# Side chains at the interface of a DsrE minibinder

The starting design is a helical minibinder of 94 residues, modelled against the sulfur reduction protein DsrE from an unclassified member of the Actinomycetota.

Target sequence: MPKAIGFVVTHAQDDPEMATLPLMLAIGGMTMDVEPAIVLQGEGVRLAVKGFAETVNAEGLSPLEGLLSAILGAGHKIMVCSPCMETRGIVESDLREGFFIGGAAKVVETMLRCDSFVRY

Starting binder: GVQRLINRARELLDEFKKSGGSKRIQEELMRVFKELAREMGLEKEFKRAKRRLLRAASKQKLSPVEVFITLANLLIGFFSLAAYFRRRSRRQHQ

Predicted structure:
Amino acid sequence: MPKAIGFVVTHAQDDPEMATLPLMLAIGGMTMDVEPAIVLQGEGVRLAVKGFAETVNAEGLSPLEGLLSAILGAGHKIMVCSPCMETRGIVESDLREGFFIGGAAKVVETMLRCDSFVRY
Amino acid sequence: GVQRLINRARELLDEFKKSGGSKRIQEELMRVFKELAREMGLEKEFKRAKRRLLRAASKQKLSPVEVFITLANLLIGFFSLAAYFRRRSRRQHQ
């Protein structure tokens, strides 16, 4: 089994730096043949909404949308926390391609299968 | 400096997309990545990263233009990460 690093992303426009940094680290892991397992929770679930990631920009860092689309284009699907979507009035039809919905059990399963798991 | 080159890479990628995949712009963008690697002392890391990221992008059913766009964005992310930690390291040693 290839090594995997899990990233919980809990920010979006509320903290663009912390929303962007885990995506950059996921790419860093890919350069070492480490699979990124990305989970969006809290405000981070907004990154999965069509058109939203383009509005998240951290000064001095790459635009988040470019990083996100590249990770997805490389074939890495991203989990979105279902209770966090419900709280924010986000439904499945709002999501862009490349994301899948997971509940608490799926998040825990992801935590257990990763060699490291980091919350941002 | 490094941030200027990263910004230039982003601009060239936008131009590449608007051009529908200009080979001239693609070659100029790769030159910028090589200069970033040289400026940061990351030539070996860049060579490895490029190979691995291209392999990841190429596994998908993407057009050659889409593969390059994916690769370029991944490389911008790679250099942005390196620049982020380089700035923090330098501040800690001053």
């Amino acid at each position: 089994m290839p090594k995997a690093i899990g990233f919980v992303v809990t920010h979006a426009q509320d903290d663009p730096e912390m929303a962007t940094l885990p995506l950059m680290l996921a790419i860093g892991g890919m350069t070492m043949d480490v699979e990124p397992a990305i989970v969006l929770q809290g405000e981070g679930v907004r990154l999965a909404v069509k058109g939203f990631a383009e509005t998240v920009n951290a000064e001095g860092l790459s635009p988040l949308e470019g990083l996100l689309s590249a990770i997805l284009g490389a074939g890495h699907k991203i989990m979105v926390c279902s209770p966090c979507m419900e709280t924010r009035g986000i439904v499945e039809s709002d999501l862009r391609e490349g994301f899948f919905i997971g509940g608490a059990a799926k998040v825990v399963e992801t935590m257990l299968r990763c060699d490291s798991f980091v919350r941002y | 400096g490094v941030q200027r080159l990263i910004n230039r890479a982003r601009e060239l990628l936008d131009e590449f997309k608007k051009s529908g995949g200009s080979k001239r712009i693609q070659e100029e963008l790769m030159r910028v990545f090589k200069e970033l690697a040289r400026e940061m002392g990351l030539e070996k890391e860049f060579k490895r990263a490029k190979r691995r990221l291209l392999r990841a992008a190429s596994k998908q059913k993407l057009s050659p233009v889409e593969v390059f766009i994916t690769l370029a964005n991944l490389l911008i992310g790679f250099f942005s990460l390196a620049a982020y930690f380089r700035r923090r390291s330098r501040r800690q040693h001053q």

The binder sits mainly on its third and fourth helices. Helix 3 covers target M30, T31 and D33, where a target helix runs into a loop. Helix 4 lies across a largely hydrophobic face that includes target L21, M24, L25, I27 and A70, and helix 1 reaches a target loop at P63.

The structures are predictions, and every effect comes from a computed assessment of the interface rather than a measurement. Each mutant is made from the baseline, meaning the best design so far, and compared with it.

## The surface around target I27 and T31

The first mutant is A49G/L74I. Binder A49, in helix 3, rests against target T31, while binder L74, in helix 4, touches target I27, M30 and A70. Against the target, this mutant is predicted to perform far worse than the baseline. It has no reliably placed complex, so there are no new contacts to read. Glycine and isoleucine could each disturb a helix, but the pair alone cannot show which is responsible.

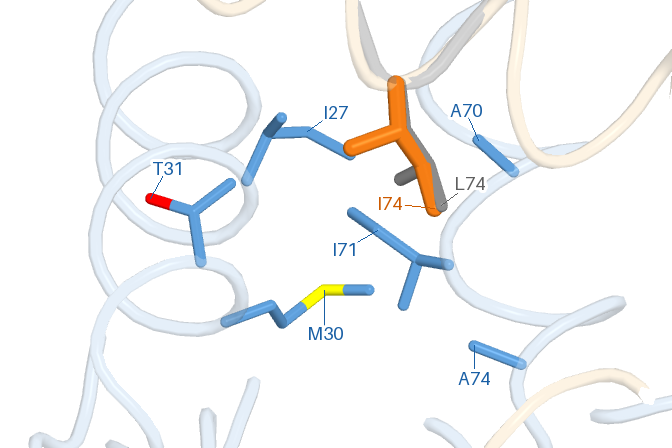
L74I in the double mutant, with the old side chain in gray, the new one in orange, and target I27, M30, T31 and A70 in blue. Dashes in these pictures mark polar contacts in a single prediction; some don't hold up in repeat predictions, and the text doesn't count them.

Next is L74I alone, changing the same leucine over target I27, M30 and A70. Here's what it does to this binder: it sharply lowers predicted affinity. The isoleucine still reaches I27 and A70 but misses M30. Binder R52 and L53 both lose target T31, which binder F78 now touches. Isoleucine branches right beside the backbone, and bulk there probably shifts how helix 3 sits. This mutation could be enough to explain the double mutant's result.

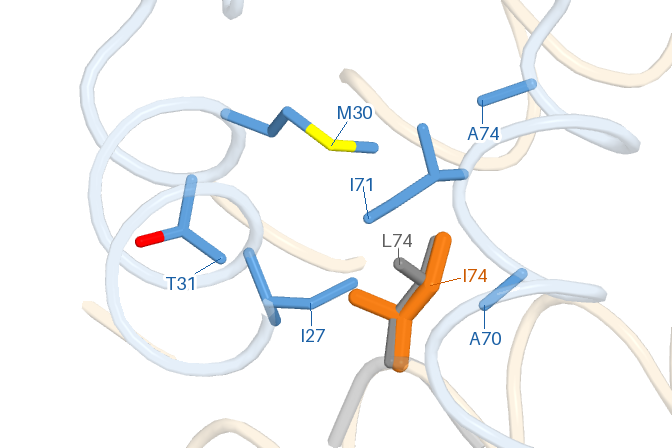
L74I alone, shown with target I27, M30, T31 and A70.

## The loops near target P63 and G75

R10Y/D14N changes helix 1, where binder R10 lies against target P63 and binder D14 has no lasting contact with the target. With these mutations, the modelled complex seems more tightly bound, and both enter the baseline. Y10 still meets P63, and N14 stays off the target. An aromatic ring often stacks well on proline, which may help here, but neither mutation can be credited separately.

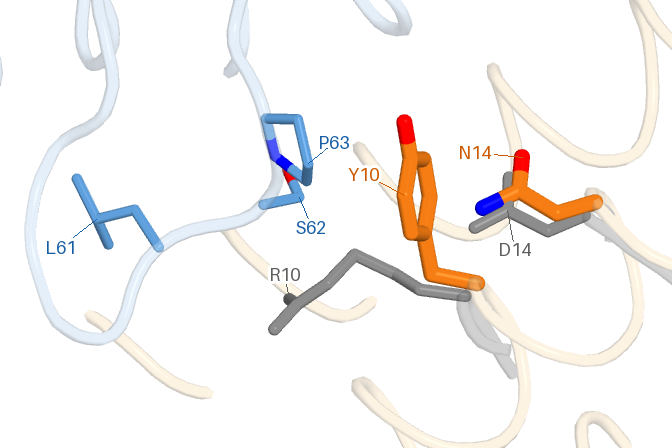
R10Y/D14N beside target L61, S62 and P63.

I76V shortens a helix 4 residue that only grazes target S62. Of the two, the baseline and the mutant, neither is predicted to be the better binder, so I76 stays. Valine grazes S62 in the same way, suggesting that the missing methyl group contributes little. The salt bridge from binder R55 to target D33 also disappears without evident cost.

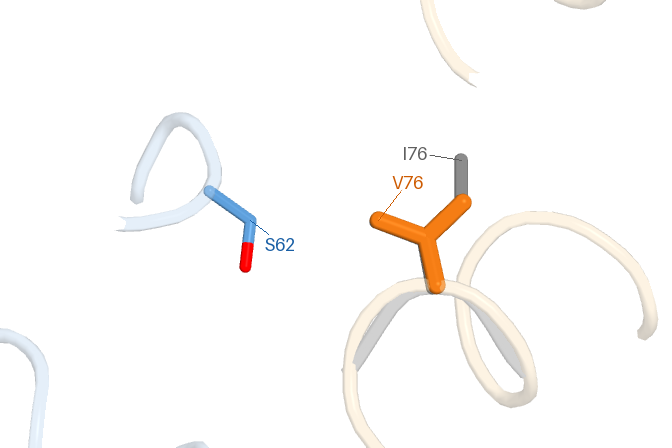
I76V next to target S62.

Q60I alters a binder loop residue that touches target A74 and G75 and hydrogen bonds to the backbone of that alanine. Against the target, the mutant is expected to perform on par with the baseline, and it is not kept. Isoleucine cannot make the hydrogen bond and lies against target G73 and G75, while binder Y84 loses target M24. Either the bond is worth little or the new packing makes up for it.

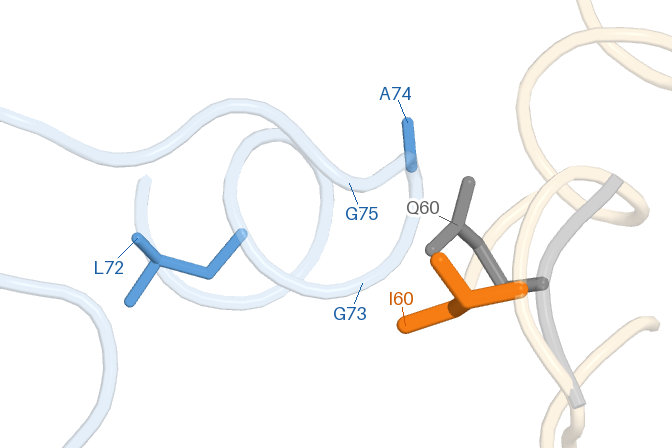
Q60I with target L72, G73, A74 and G75.

## Along binder helices 3 and 4

L53I changes the helix 3 leucine that sits on target M30 and T31. Its effect on this binder is a large drop in predicted affinity, and the binder no longer has a dependable position on the target. Leucine and isoleucine have the same size and similar hydrophobicity, so the likely issue is shape, perhaps along with isoleucine's weaker preference for helices.

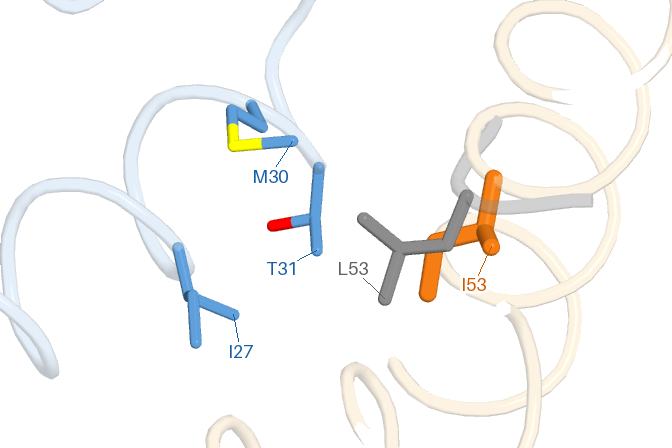
L53I with target I27, M30 and T31.

G77A adds a methyl group to helix 4, where the glycine makes only faint contact with target M24, I27 and L67. With G77A, the predicted complex seems much more loosely bound. The alanine presses on target I27, and binder Y10 gains a hydrogen bond to target S62. However, binder Q60 loses its hydrogen bond and binder Y84 leaves target M24. Glycine probably lets the helix approach so closely that even a methyl group acts as a wedge.

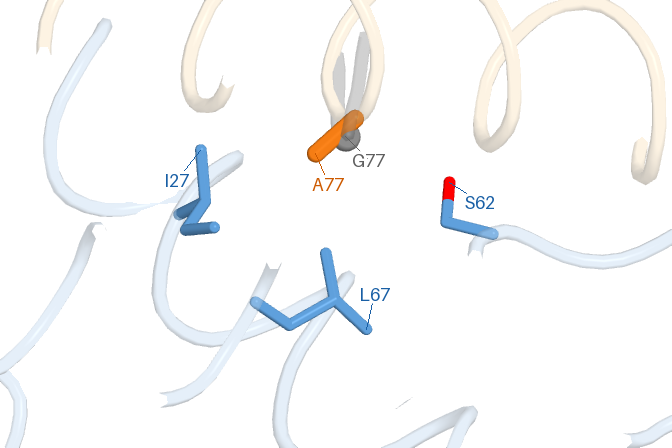
G77A with target I27, S62 and L67.

R55N replaces a helix 3 arginine that forms a salt bridge with target D33. Between the baseline and this mutant, the prediction finds no clearly better binder, and R55 remains. The shorter, neutral asparagine makes no persistent target contact. As I76V also suggested, this salt bridge seems dispensable, perhaps because water competes for it and binder R52 already pairs with D33.

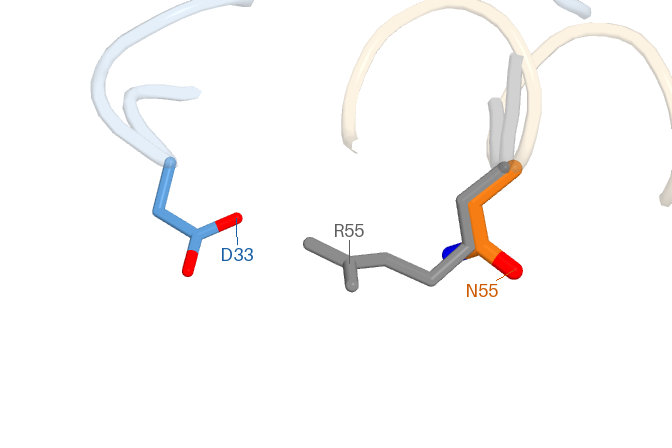
R55N near target D33.

L81I changes the helix 4 leucine lying on target M24 and L25. Against the target, the mutant performs far worse than the baseline in the prediction. Isoleucine still touches both residues, while binder Y84 loses M24 and binder Y10 gains a hydrogen bond to target S62. These contacts do not readily explain so large a loss. Branching near the backbone may spoil the fit even when the neighbors stay the same.

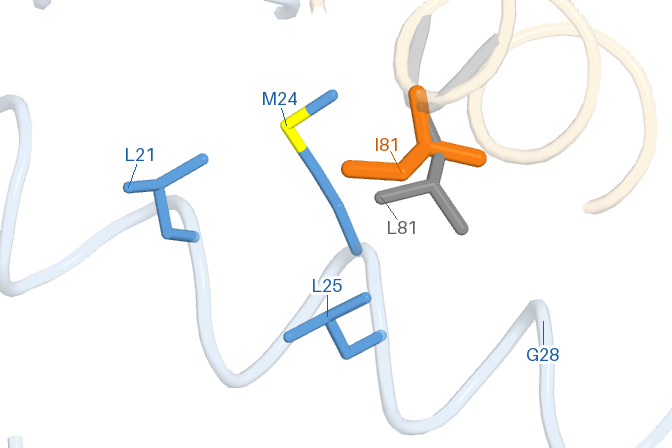
L81I among target L21, M24, L25 and G28.

## Target S62 and the M30 to D33 stretch

Y10N puts a small polar side chain in place of the binder tyrosine resting on target P63. Here's what that does: it raises predicted affinity, and the baseline now carries N10 and N14. The asparagine gives up the proline contact and hydrogen bonds to target S62. A short amide may suit this loop because it can meet the serine without having to fit a ring alongside it.

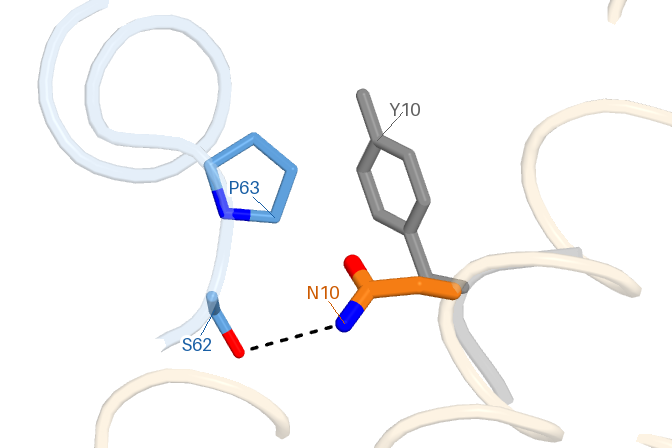
Y10N beside target S62 and P63.

A49F/L53I changes neighboring residues on helix 3, the alanine on target T31 and the leucine on target M30 and T31. With this pair, the computed complex seems far more loosely bound, and no trustworthy arrangement emerges. Phenylalanine may crowd T31, but L53I was already very damaging alone, so the result says little about A49F itself.

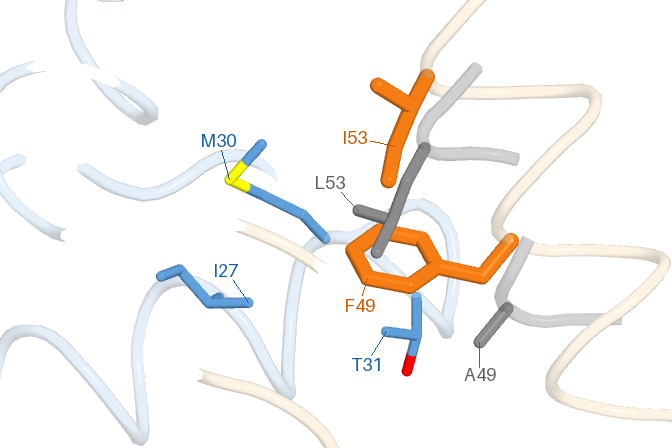
A49F/L53I with target I27, M30 and T31.

N10H/R52W replaces two polar residues. Binder N10 hydrogen bonds to target S62, while binder R52 lies along target T31 and D33, bonding to the backbone of the first and forming a salt bridge with the second. Of the two designs, the better predicted binder is the baseline, by a wide margin. H10 touches target S62 and P63, W52 still touches T31 and D33, and binder Y84 picks up target L61, but both hydrogen bonds and the salt bridge are gone. Losing the arginine is a plausible cause, although the histidine may share the blame.

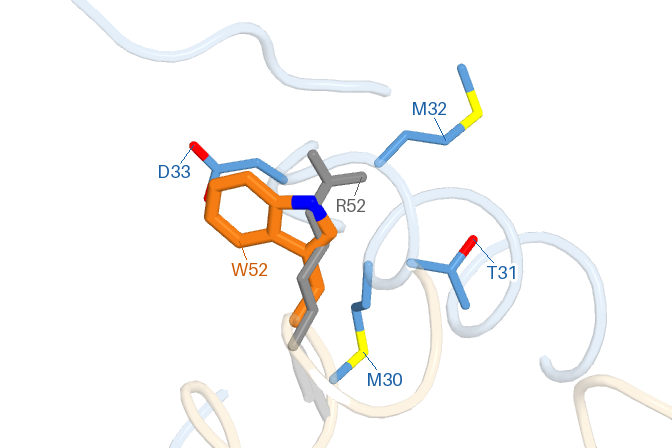
R52W with target M30, T31, M32 and D33.

L53A cuts back the binder leucine that covers target M30 and T31. Against the target, this mutant is predicted to fare much worse than the baseline. Alanine makes no steady contact there, binder R52 adds a contact with target M32, and binder Y84 loses target E17. Taken with L53I, this suggests that the position needs both the reach and the shape of leucine.

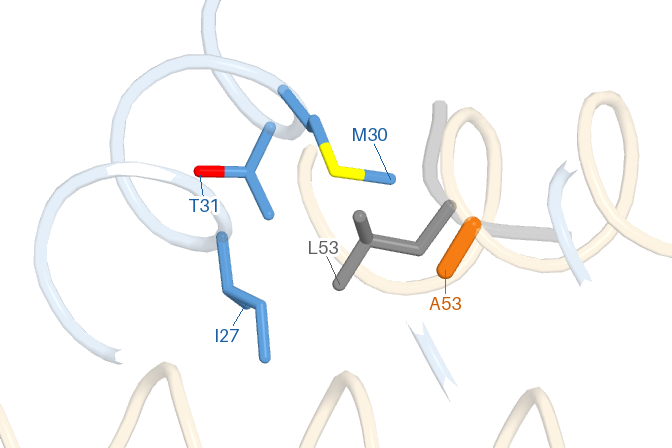
L53A with target I27, M30 and T31.

## The target's helical face and its rim

L74A makes the same truncation in helix 4, at the leucine touching target I27, M30 and A70. What it does to this binder is raise its predicted affinity, so it joins the baseline. Of those partners, the alanine keeps only I27, but contacts appear elsewhere: binder A56 on target A74, binder L62 on target G73, and binder F78 on target T31. Meanwhile, binder N10 loses its hydrogen bond, and binder Y84 loses target E17 and M24.

The smaller residue probably lets the surrounding binder surface settle closer. That would also fit L74I, which keeps the bulk and moves it toward the backbone. Both mutants lose M30 at this position and gain the F78 contact, so neither change explains their opposite outcomes.

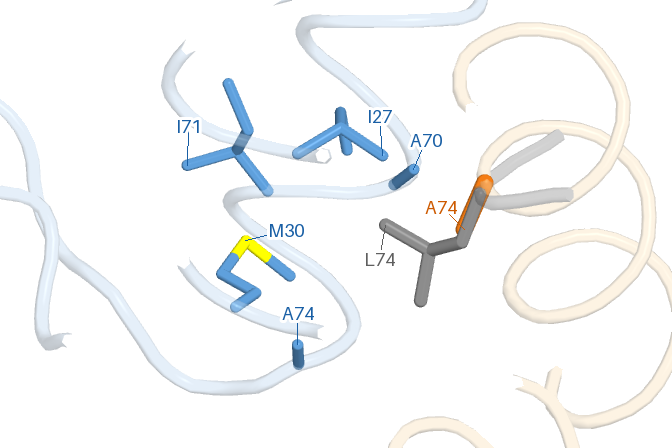
Binder L74A with target I27, M30, A70, I71 and A74.

A49R puts a long, charged side chain where the binder's alanine meets target T31. With A49R, the modelled complex seems much less tightly bound. The arginine hydrogen bonds to T31 and to the backbone of target G28, and also touches target M32. Yet binder L53 comes off target M30, and binder F78 comes off T31. Making room for arginine apparently costs more in packing than its new bonds return.

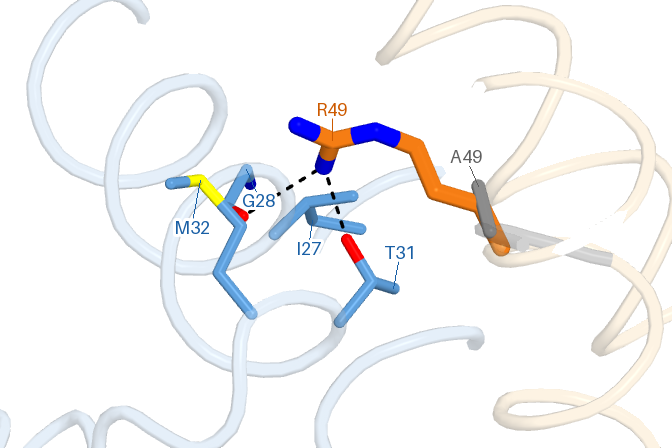
A49R with target I27, G28, T31 and M32.

R87K keeps the positive charge at a helix 4 position that just brushes target G60. Of the baseline and the mutant, neither comes out ahead in predicted binding, so R87 stays. Lysine has no regular target contact, and binder R88 gains a salt bridge with target E17. This looks like another peripheral charge pair with little net effect.

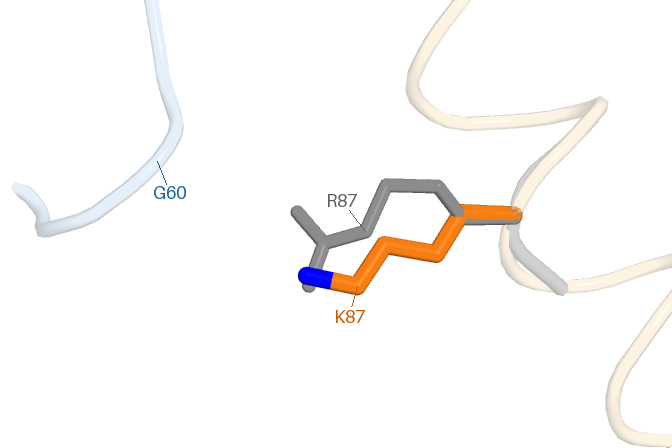
R87K near target G60.

## What DsrE wants from a binder

The best design is the starting binder with R10N/D14N/L74A. It is predicted to bind far better than the start, and its interface is modelled with confidence.

Final binder: GVQRLINRANELLNEFKKSGGSKRIQEELMRVFKELAREMGLEKEFKRAKRRLLRAASKQKLSPVEVFITLANALIGFFSLAAYFRRRSRRQHQ

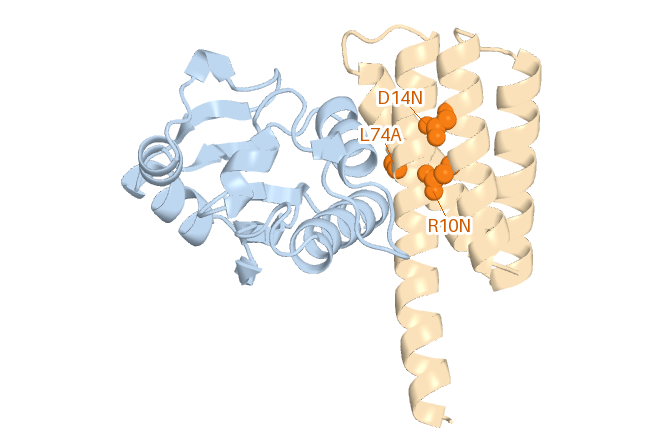
The whole final complex, with the target in pale blue, the binder in pale orange, and the side chains of R10N/D14N/L74A as orange spheres.

The predictions favor a close fit of helices 3 and 4 against the target's helical face. That means leucine at binder position 53, over target M30 and T31, and at position 81, over target M24 and L25. It also means small side chains where the surfaces seem to come closest: alanine at binder positions 49 and 74, and glycine at 77. Binder F78, S80 and Y84 contact the target too, but their preferences are untested.

Among the polar positions, the predictions favor asparagine over tyrosine at binder position 10, although in the final complex it rests on target P63 without the S62 hydrogen bond. Arginine at binder position 52 looks worth keeping for target T31 and D33, but the evidence for it, as for binder N14, comes only from a double mutant. Binder positions 55, 60, 76 and 87 accept the substitutions tried with little change.

The things to avoid, by these predictions, are isoleucine at binder positions 53, 74 and 81, truncation of L53, and added bulk at 49 or 77. A mutation that offers new hydrogen bonds can still lower predicted affinity here if it displaces the packing around it.